A nanobody on a helical patch of a Vairimorpha protein, one mutation at a time

The starting design is a nanobody, a single antibody domain of 122 residues, and it sits against a helical surface of its target, the cell apoptosis-related protein from the microsporidian parasite Vairimorpha. Every pose, contact and binding outcome described here is computed, and none has been measured.

The target chain, which may be one domain of the full protein: MSNENKNDEILRQILDDRSYSSFGNLKHLNKDKFLKLQDMILEYYNTEHKRISYCEYLNIINKLEELTYKSEIRFKRKNDMFDLSDIE

The starting nanobody: QVQLQESGGGLVQAGGSLRLSCAKSGRPIDLKLMGWFRQAPGKEREFVAAIRRNGGSTNYADSVKGRFTILRDKGMNTAYLQMNSLEPEDTAVYYCAAAVLPFFEELAYDFWGQGTQVTVSS

Modelled complex:
């Protein structure tokens, strides 16, 4: 059984059906975000030691989106060609 | 509104020790991560140490491993940084930071303190 299949079985057990369906869709839309989100979900589960509710899943997704945005702003600011510090 | 206040900074001789504290106040929000960063003059802010509320797992920058210890109270209302065997290179403004999610990602911190100066003399 590949590591990908083992991670999928773990995620199926720790996410509810709604969260699992949403997470699975991301695999086809954006592989890099899918892998980062998988790592975050597993880190959260290994820290909190409980199944992840849909609300908790959404909080993790929102954090991932925030991290992506902050990284884009930091990158553009360092390039000094376009200052996005005012965008929030 | 969550506020973080550092204390315990000051001047210390090389080889000495210092203990920083960071107290949370304001809204009673559950913090799952607290940590310390530092910024020396002319340098970018760098990670020092972090601790999770659940399980108490810690993460340290390589430059401070074995010399610094991060601690917290059970409720994550206070974090401490015990700094031993201090070197002049440890001179910096030290910032407390905290997050509502337990991720060790540098950009994941939600709240920041104002900083406390630590100066290590030769």
């Amino acid at each position: 059984m590949s590591n990908e299949n083992k991670n999928d079985e773990i995620l199926r057990q720790i996410l509810d059906d709604r969260s699992y369906s949403s997470f699975g869709n991301l695999k086809h839309l954006n592989k890099d975000k899918f892998l980062k989100l998988q790592d975050m979900i597993l880190e959260y589960y290994n820290t909190e030691h409980k199944r992840i509710s849909y609300c908790e899943y959404l909080n993790i997704i929102n954090k991932l989106e925030e991290l992506t945005y902050k990284s884009e702003i930091r990158f553009k600011r360092k390039n000094d060609m376009f200052d996005l510090s005012d965008i929030e | 509104q969550v506020q973080l206040q550092e204390s315990g900074g000051g001047l210390v001789q090389a080889g000495g020790s210092l203990r920083l504290s960071c107290a949370k106040s304001g809204r009673p929000i559950d913090l799952k991560l607290m940590g310390w960063f530092r910024q020396a003059p002319g340098k970018e802010r760098e990670f020092v140490a972090a601790i999770r509320r659940n399980g108490g797992s810690t993460n340290y920058a390589d430059s401070v491993k074995g010399r610094f210890t991060i601690l917290r109270d059970k409720g994550m209302n206070t974090a401490y940084l015990q700094m031993n065997s201090l070197e002049p290179e440890d001179t910096a403004v030290y910032y407390c930071a905290a997050a509502v999610l337990p991720f060790f990602e540098e950009l994941a911190y939600d709240f920041w303190g104002q900083g406390t100066q630590v100066t290590v003399s030769s």

Residues are numbered sequentially along each chain as shown. The target's patch mixes greasy residues (M40, I60, L67), an aromatic one (Y44), acids (E43, E48, E66) and bases (K63, K70, R74). Most of the binder's contacts come from its long third loop, CDR3. There F103 sits among target residues M40, E43, Y44, I60 and K63, with P102 beside it against Y44 and T47. Further along, L107 lies over K70, S71 and R74, while E106 and D110 form salt bridges with R74 and K63. The other loops add charge pairs: K32 in CDR1 with target E48, and R52 in CDR2 with target E43. Each variant below is compared with the working design, meaning the best one so far.

Following K32Y, how does the binder compare with the working design in its predicted binding to the target?

Result: It is predicted to bind far worse, so the working design is unchanged. K32, in CDR1, pairs its positive charge with target E48 and rests against it. Y32 keeps no steady contact with the target, and the modelled pose shifts, taking with it the R52 salt bridge to E43 and the N54 hydrogen bond to E48. A likely reason is that tyrosine, being uncharged, cannot replace the salt bridge to an acid.

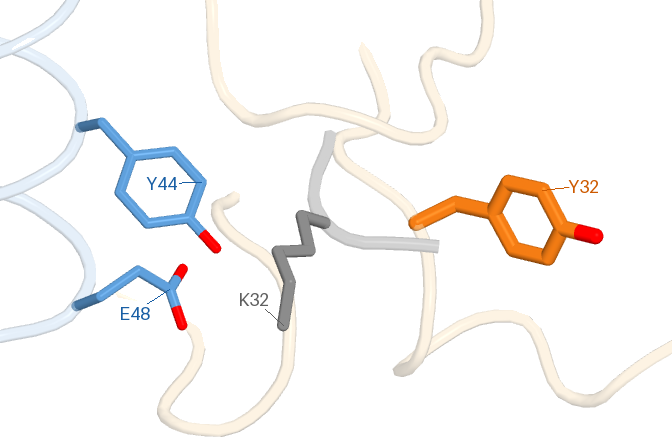
Close-up of K32Y, with the old side chain in gray, the new one in orange and target residues Y44 and E48 in blue. These views use one predicted model apiece and draw its polar contacts as dashes; only those that persist from model to model count as bonds in the text.

What happens to predicted affinity for the target when F103Q is introduced into the binder?

Result: Affinity is predicted to fall sharply, and the mutation is not kept. F103 is the most connected side chain of CDR3, touching target residues M40, E43, Y44, I60 and K63. With Q103 the model no longer places the binder with confidence, so there are no new contacts to read. Glutamine is polar and lacks an aromatic ring, which probably makes it a poor substitute beside M40, Y44 and I60.

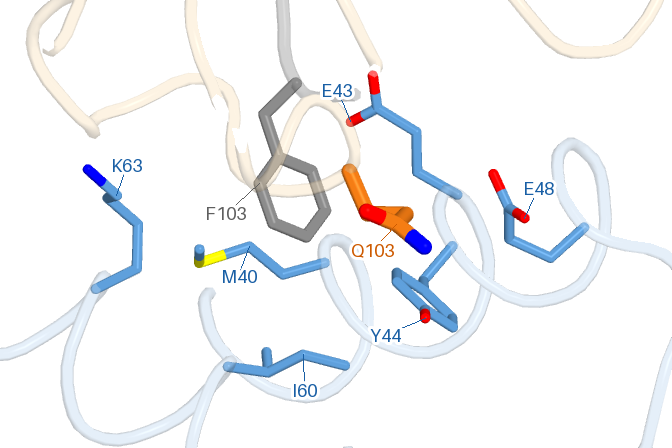
Close-up of F103Q, the variant laid onto the earlier design's pose, with target residues M40, E43, Y44, E48, I60 and K63.

Would the L107I variant hurt the binder's predicted grip on the target?

Result: Yes, it is predicted to weaken binding by a wide margin, and L107 stays. This CDR3 leucine lies against target residues K70, S71 and R74, and its backbone hydrogen-bonds to K70. The prediction for I107 gives no trustworthy placement. Isoleucine is just as greasy and the same size, so the loss may come from its different shape, with the branch nearer the backbone.

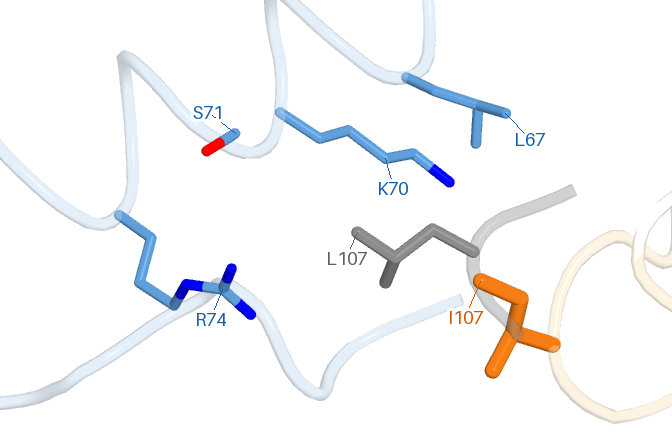
Close-up of L107I, with target residues L67, K70, S71 and R74.

Following R52S, how does the binder compare with the working design in its predicted binding?

Result: It is predicted to bind better, and R52S is carried forward. The gain is surprising on paper. R52, in CDR2, makes a salt bridge with target E43 and rests on T47, whereas S52 only grazes T47. Elsewhere E105 loses its contact with L67 and E106 its salt bridge with R74, while N54 and P102 now rest against E48 and L101 against N59. These gains may help, but the contacts alone do not settle why the trade pays.

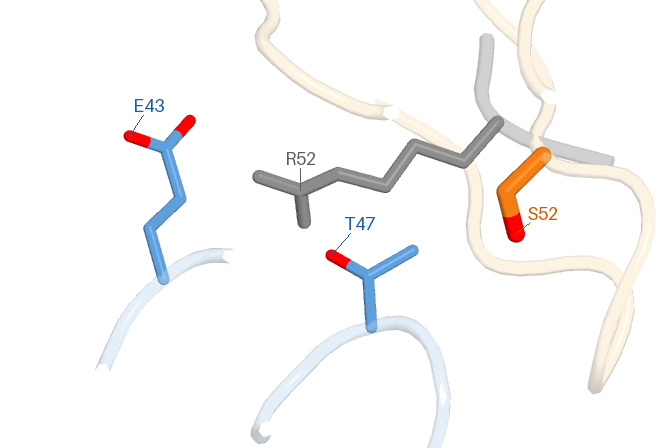
Close-up of R52S, with target residues E43 and T47.

What happens to predicted affinity when F103Y is introduced into the new working design?

Result: Affinity is predicted to drop steeply, and F103 remains. The phenylalanine still sits among target residues M40, E43, Y44, I60 and K63. Tyrosine keeps the aromatic ring and adds one hydroxyl, yet the model finds no placement it trusts. The added polar group may be unwelcome in this largely greasy spot, which would also fit the earlier failure of glutamine here.

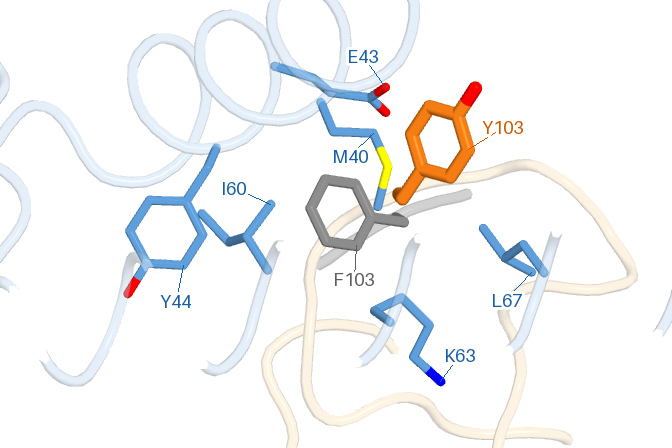
Close-up of F103Y, with target residues M40, E43, Y44, I60, K63 and L67.

Would the A108F variant hurt the binder's predicted grip on the target?

Result: Yes, it is predicted to bind worse, and the working design stands. A108, late in CDR3, is a small residue that touches target L67 while its backbone hydrogen-bonds to K63. F108 makes more side-chain contact, reaching M40, K63 and L67, but the pose shifts. F103 leaves K63, and L107 loses both its backbone hydrogen bond to K70 and its packing there. The bulk of the new ring probably displaces neighbours that matter more than the surface it adds.

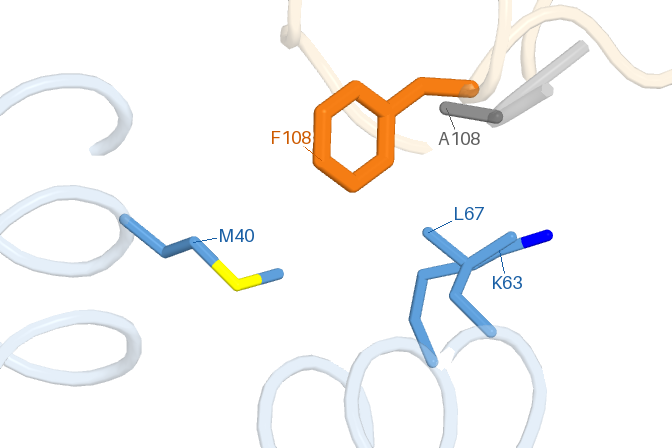
Close-up of A108F, with target residues M40, K63 and L67.

Following D110W, how does the binder compare with the working design in its predicted binding?

Result: It is predicted to bind much worse, and D110 is retained. This aspartate, near the end of CDR3, forms a salt bridge with target K63, although it also lies close to the like-charged E66. Once W110 takes its place, the modelled complex becomes too uncertain to interpret. Tryptophan is large and has no negative charge to offer the lysine, and either property could be to blame.

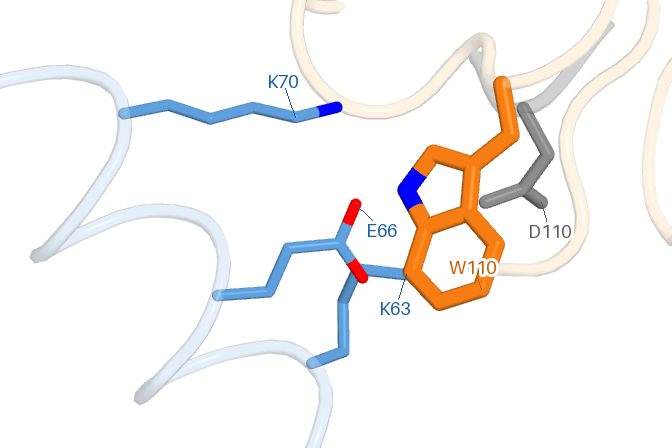
Close-up of D110W, the variant laid onto the earlier design's pose, with target residues K63, E66 and K70.

What happens to predicted affinity for the target when E105H is introduced?

Result: Affinity is predicted to fall, so E105 stays. In the working design this CDR3 glutamate lies near target E43, an acid facing an acid, and removing that charge might be expected to help. Here it does not. H105 only brushes L67, and no other change in contact is seen, so the interface leaves the loss unexplained.

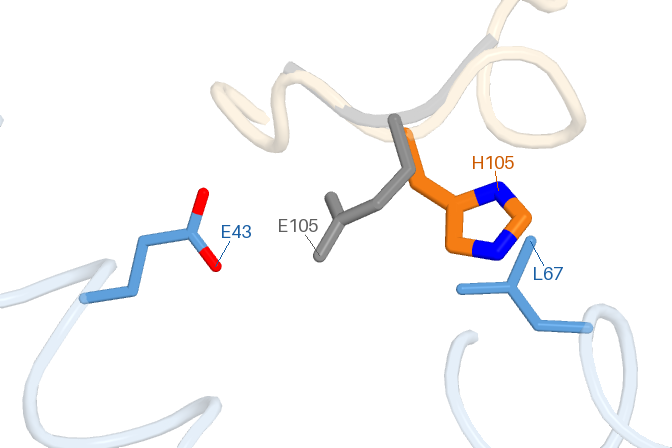
Close-up of E105H, with target residues E43 and L67.

Would the E105G variant hurt the binder's predicted grip on the target?

Result: Yes, it is predicted to weaken binding, and the mutation is dropped. Glycine removes the side chain altogether, and with it the negative charge near target E43. G105 has no steady contact with the target. As with histidine, relieving the like-charge closeness brings no predicted benefit. Glycine also makes a loop more flexible, which may contribute, but the contacts cannot show it.

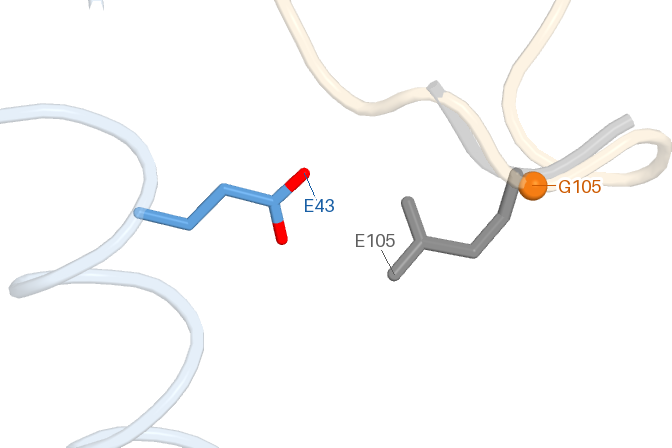
Close-up of E105G, with target residue E43.

Following P102T, how does the binder compare with the working design in its predicted binding?

Result: It is predicted to bind far worse, and P102 is kept. The proline sits beside F103 in CDR3 and rests against target residues Y44, T47 and E48. With T102 the model cannot commit to a pose. Threonine is more polar and lacks proline's rigid ring, so the loop may hold its shape less well.

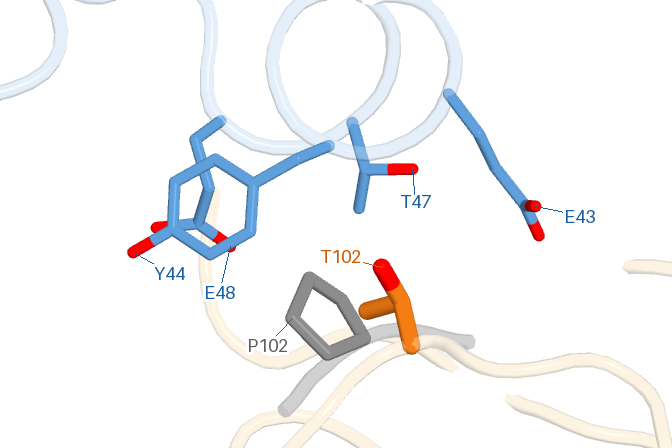
Close-up of P102T, the variant laid onto the earlier design's pose, with target residues E43, Y44, T47 and E48.

What happens to predicted affinity when Y109F is introduced into the binder?

Result: Affinity is predicted to fall a long way, and Y109 stays in place. The size of the drop is striking, because this CDR3 tyrosine makes only fleeting contact with target K70. F109 differs by a single missing hydroxyl, yet confidence in the modelled complex collapses. The contacts offer no explanation. The hydroxyl might matter within the binder itself, but nothing here shows that.

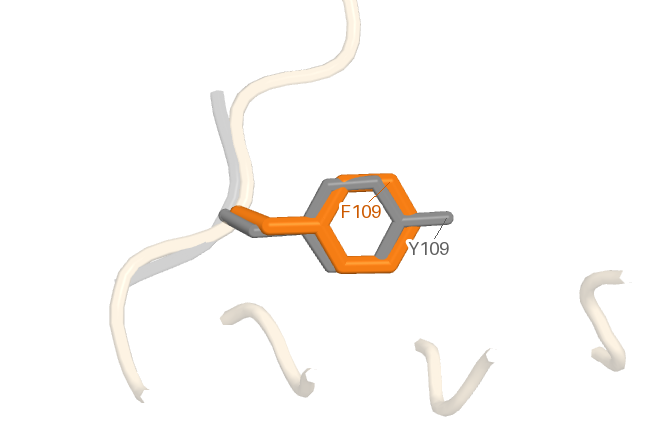
Close-up of Y109F, the variant laid onto the earlier design's pose, with no target residue close enough to be drawn.

Would the N54S variant hurt the binder's predicted grip on the target?

Result: No, binding is predicted to hold steady, and with no gain to carry forward the working design keeps N54. This CDR2 asparagine hydrogen-bonds to target E48 and rests against it. S54 is smaller and gives up the packing but keeps the hydrogen bond. A short polar side chain that can still bond to the acid is probably enough here.

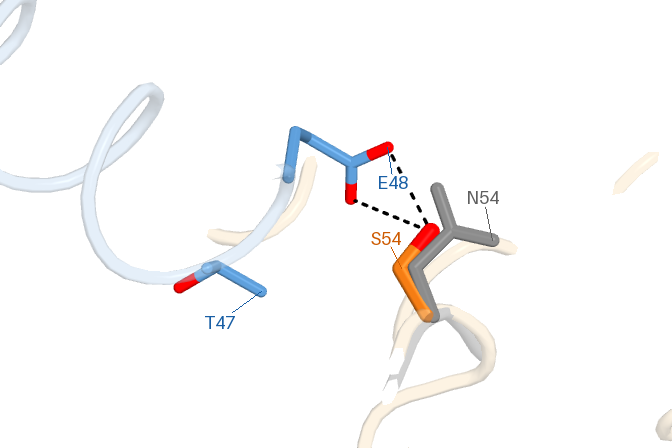
Close-up of N54S, with target residues T47 and E48.

Following E105R, how does the binder compare with the working design in its predicted binding?

Result: It is predicted to bind far worse, and E105 survives again. On charge alone, an arginine near target E43 looks attractive, since it turns an acid facing an acid into a possible salt bridge. The model instead loses any firm placement of the binder. Arginine is long as well as positive, so its size may be a problem, but with no reliable pose the cause stays open.

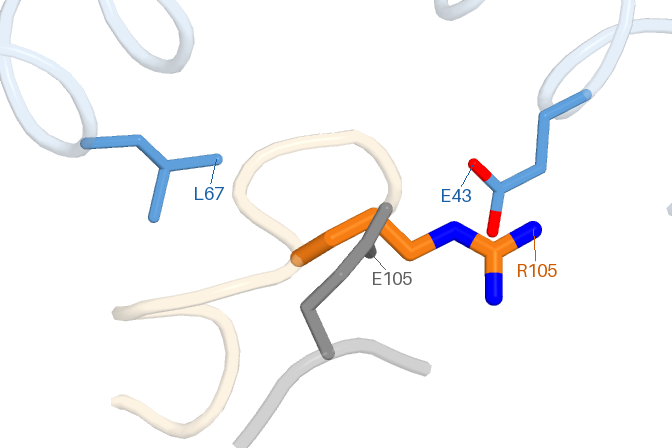
Close-up of E105R, the variant laid onto the earlier design's pose, with target residues E43 and L67.

What happens to predicted affinity for the target when P102V is introduced?

Result: Affinity is predicted to fall heavily, and P102 remains. Valine is greasier than threonine and similar in size, so it tests whether a nonpolar side chain is enough to replace the proline against target residues Y44, T47 and E48. It appears not to be, as V102 also leaves the complex without a dependable pose. What the two failed replacements share is the absence of proline's ring, so its rigidity is a plausible common reason.

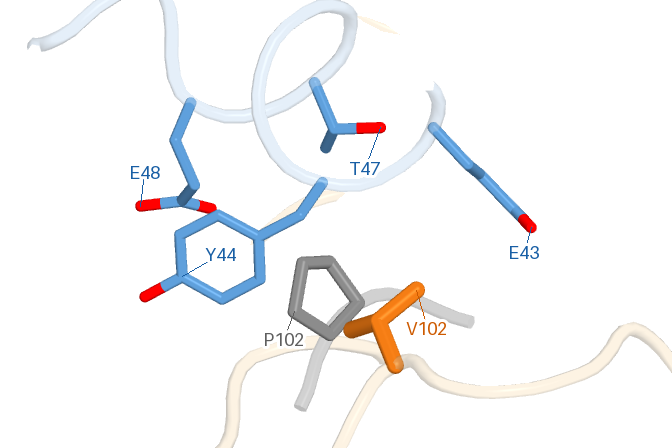
Close-up of P102V, the variant laid onto the earlier design's pose, with target residues E43, Y44, T47 and E48.

Would the F104W variant hurt the binder's predicted grip on the target?

Result: No, it is predicted to improve it, and F104W joins R52S in the working design. F104, in the middle of CDR3, contacts the target only through a backbone hydrogen bond to E43. W104 keeps that bond, rests its side chain against E43 and adds a hydrogen bond to T47. Tryptophan is larger than phenylalanine and carries an N–H group, which likely lets it cover more surface and still satisfy a polar neighbour.

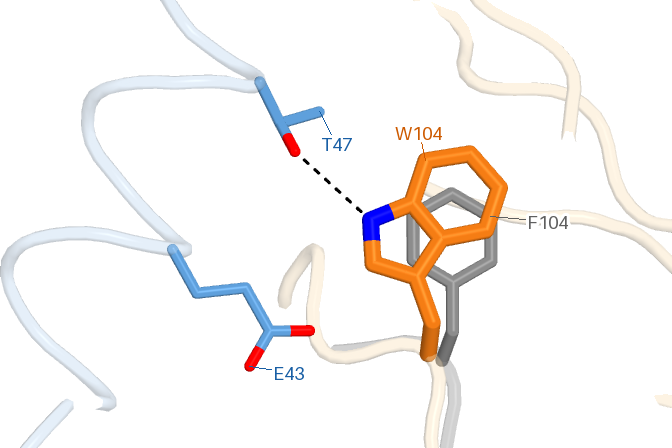
Close-up of F104W, with target residues E43 and T47.

Following E105G, now made in the design carrying W104, how does the binder compare with the working design in its predicted binding?

Result: It is predicted to bind comparably, and E105 is left in place. The same mutation was predicted to cost affinity before W104 was present. In the current design E105 merely grazes target L67 and no longer sits close to E43, and G105 has no steady contact. Little is lost at the interface, which fits the neutral outcome, though not the earlier penalty.

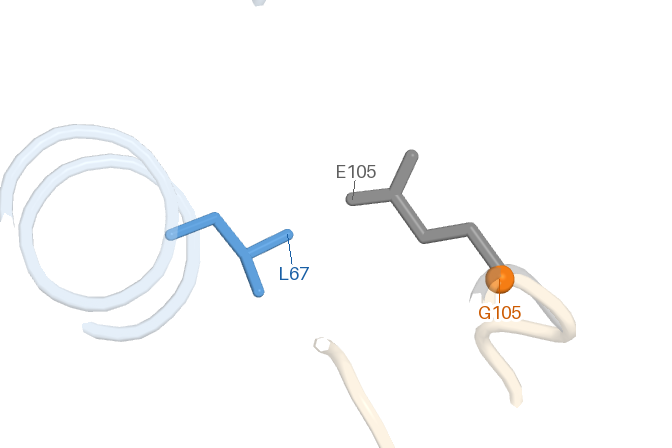
Close-up of E105G in the design carrying W104, with target residue L67.

The best design overall is therefore the starting nanobody with two mutations, R52S and F104W, and it is predicted to bind far better than the start: QVQLQESGGGLVQAGGSLRLSCAKSGRPIDLKLMGWFRQAPGKEREFVAAISRNGGSTNYADSVKGRFTILRDKGMNTAYLQMNSLEPEDTAVYYCAAAVLPFWEELAYDFWGQGTQVTVSS

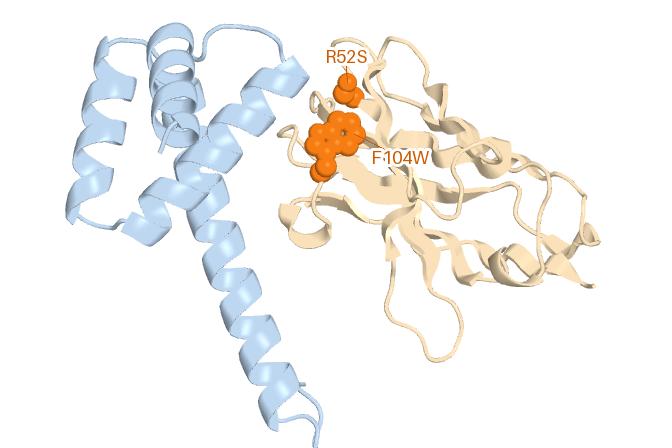
The whole final complex, with the target in pale blue, the binder in pale orange and the side chains that differ from the start as orange spheres.

What does this target want from a binder? The predictions favor a CDR3 built around F103, a purely greasy aromatic side chain set among M40, Y44 and I60; neither a polar chain nor a tyrosine is tolerated there. Beside it, position 102 wants proline, since threonine and valine both fail. Position 104 rewards a large aromatic residue that can also hydrogen-bond, as tryptophan does with T47. Position 107 favors leucine over isoleucine against K70, and position 108 is better small than filled with a phenylalanine.

Charge matters where it has a clear partner. The predictions favor a positive residue at 32 facing E48 and a negative one at 110 facing K63, though each was tested with only one replacement. A salt bridge is not always worth keeping, however: serine at 52 is preferred to arginine despite losing the pairing with E43. At 54, asparagine and serine serve equally well, both hydrogen-bonding to E48.

Two positions call for caution. Y109 should stay, even though its contacts do not say why. At 105, arginine and histidine were predicted to hurt, though neither was retried with W104 present, and glycine went from harmful to neutral once W104 was in place. A lesson learned in one version of a binder may need checking again in the next.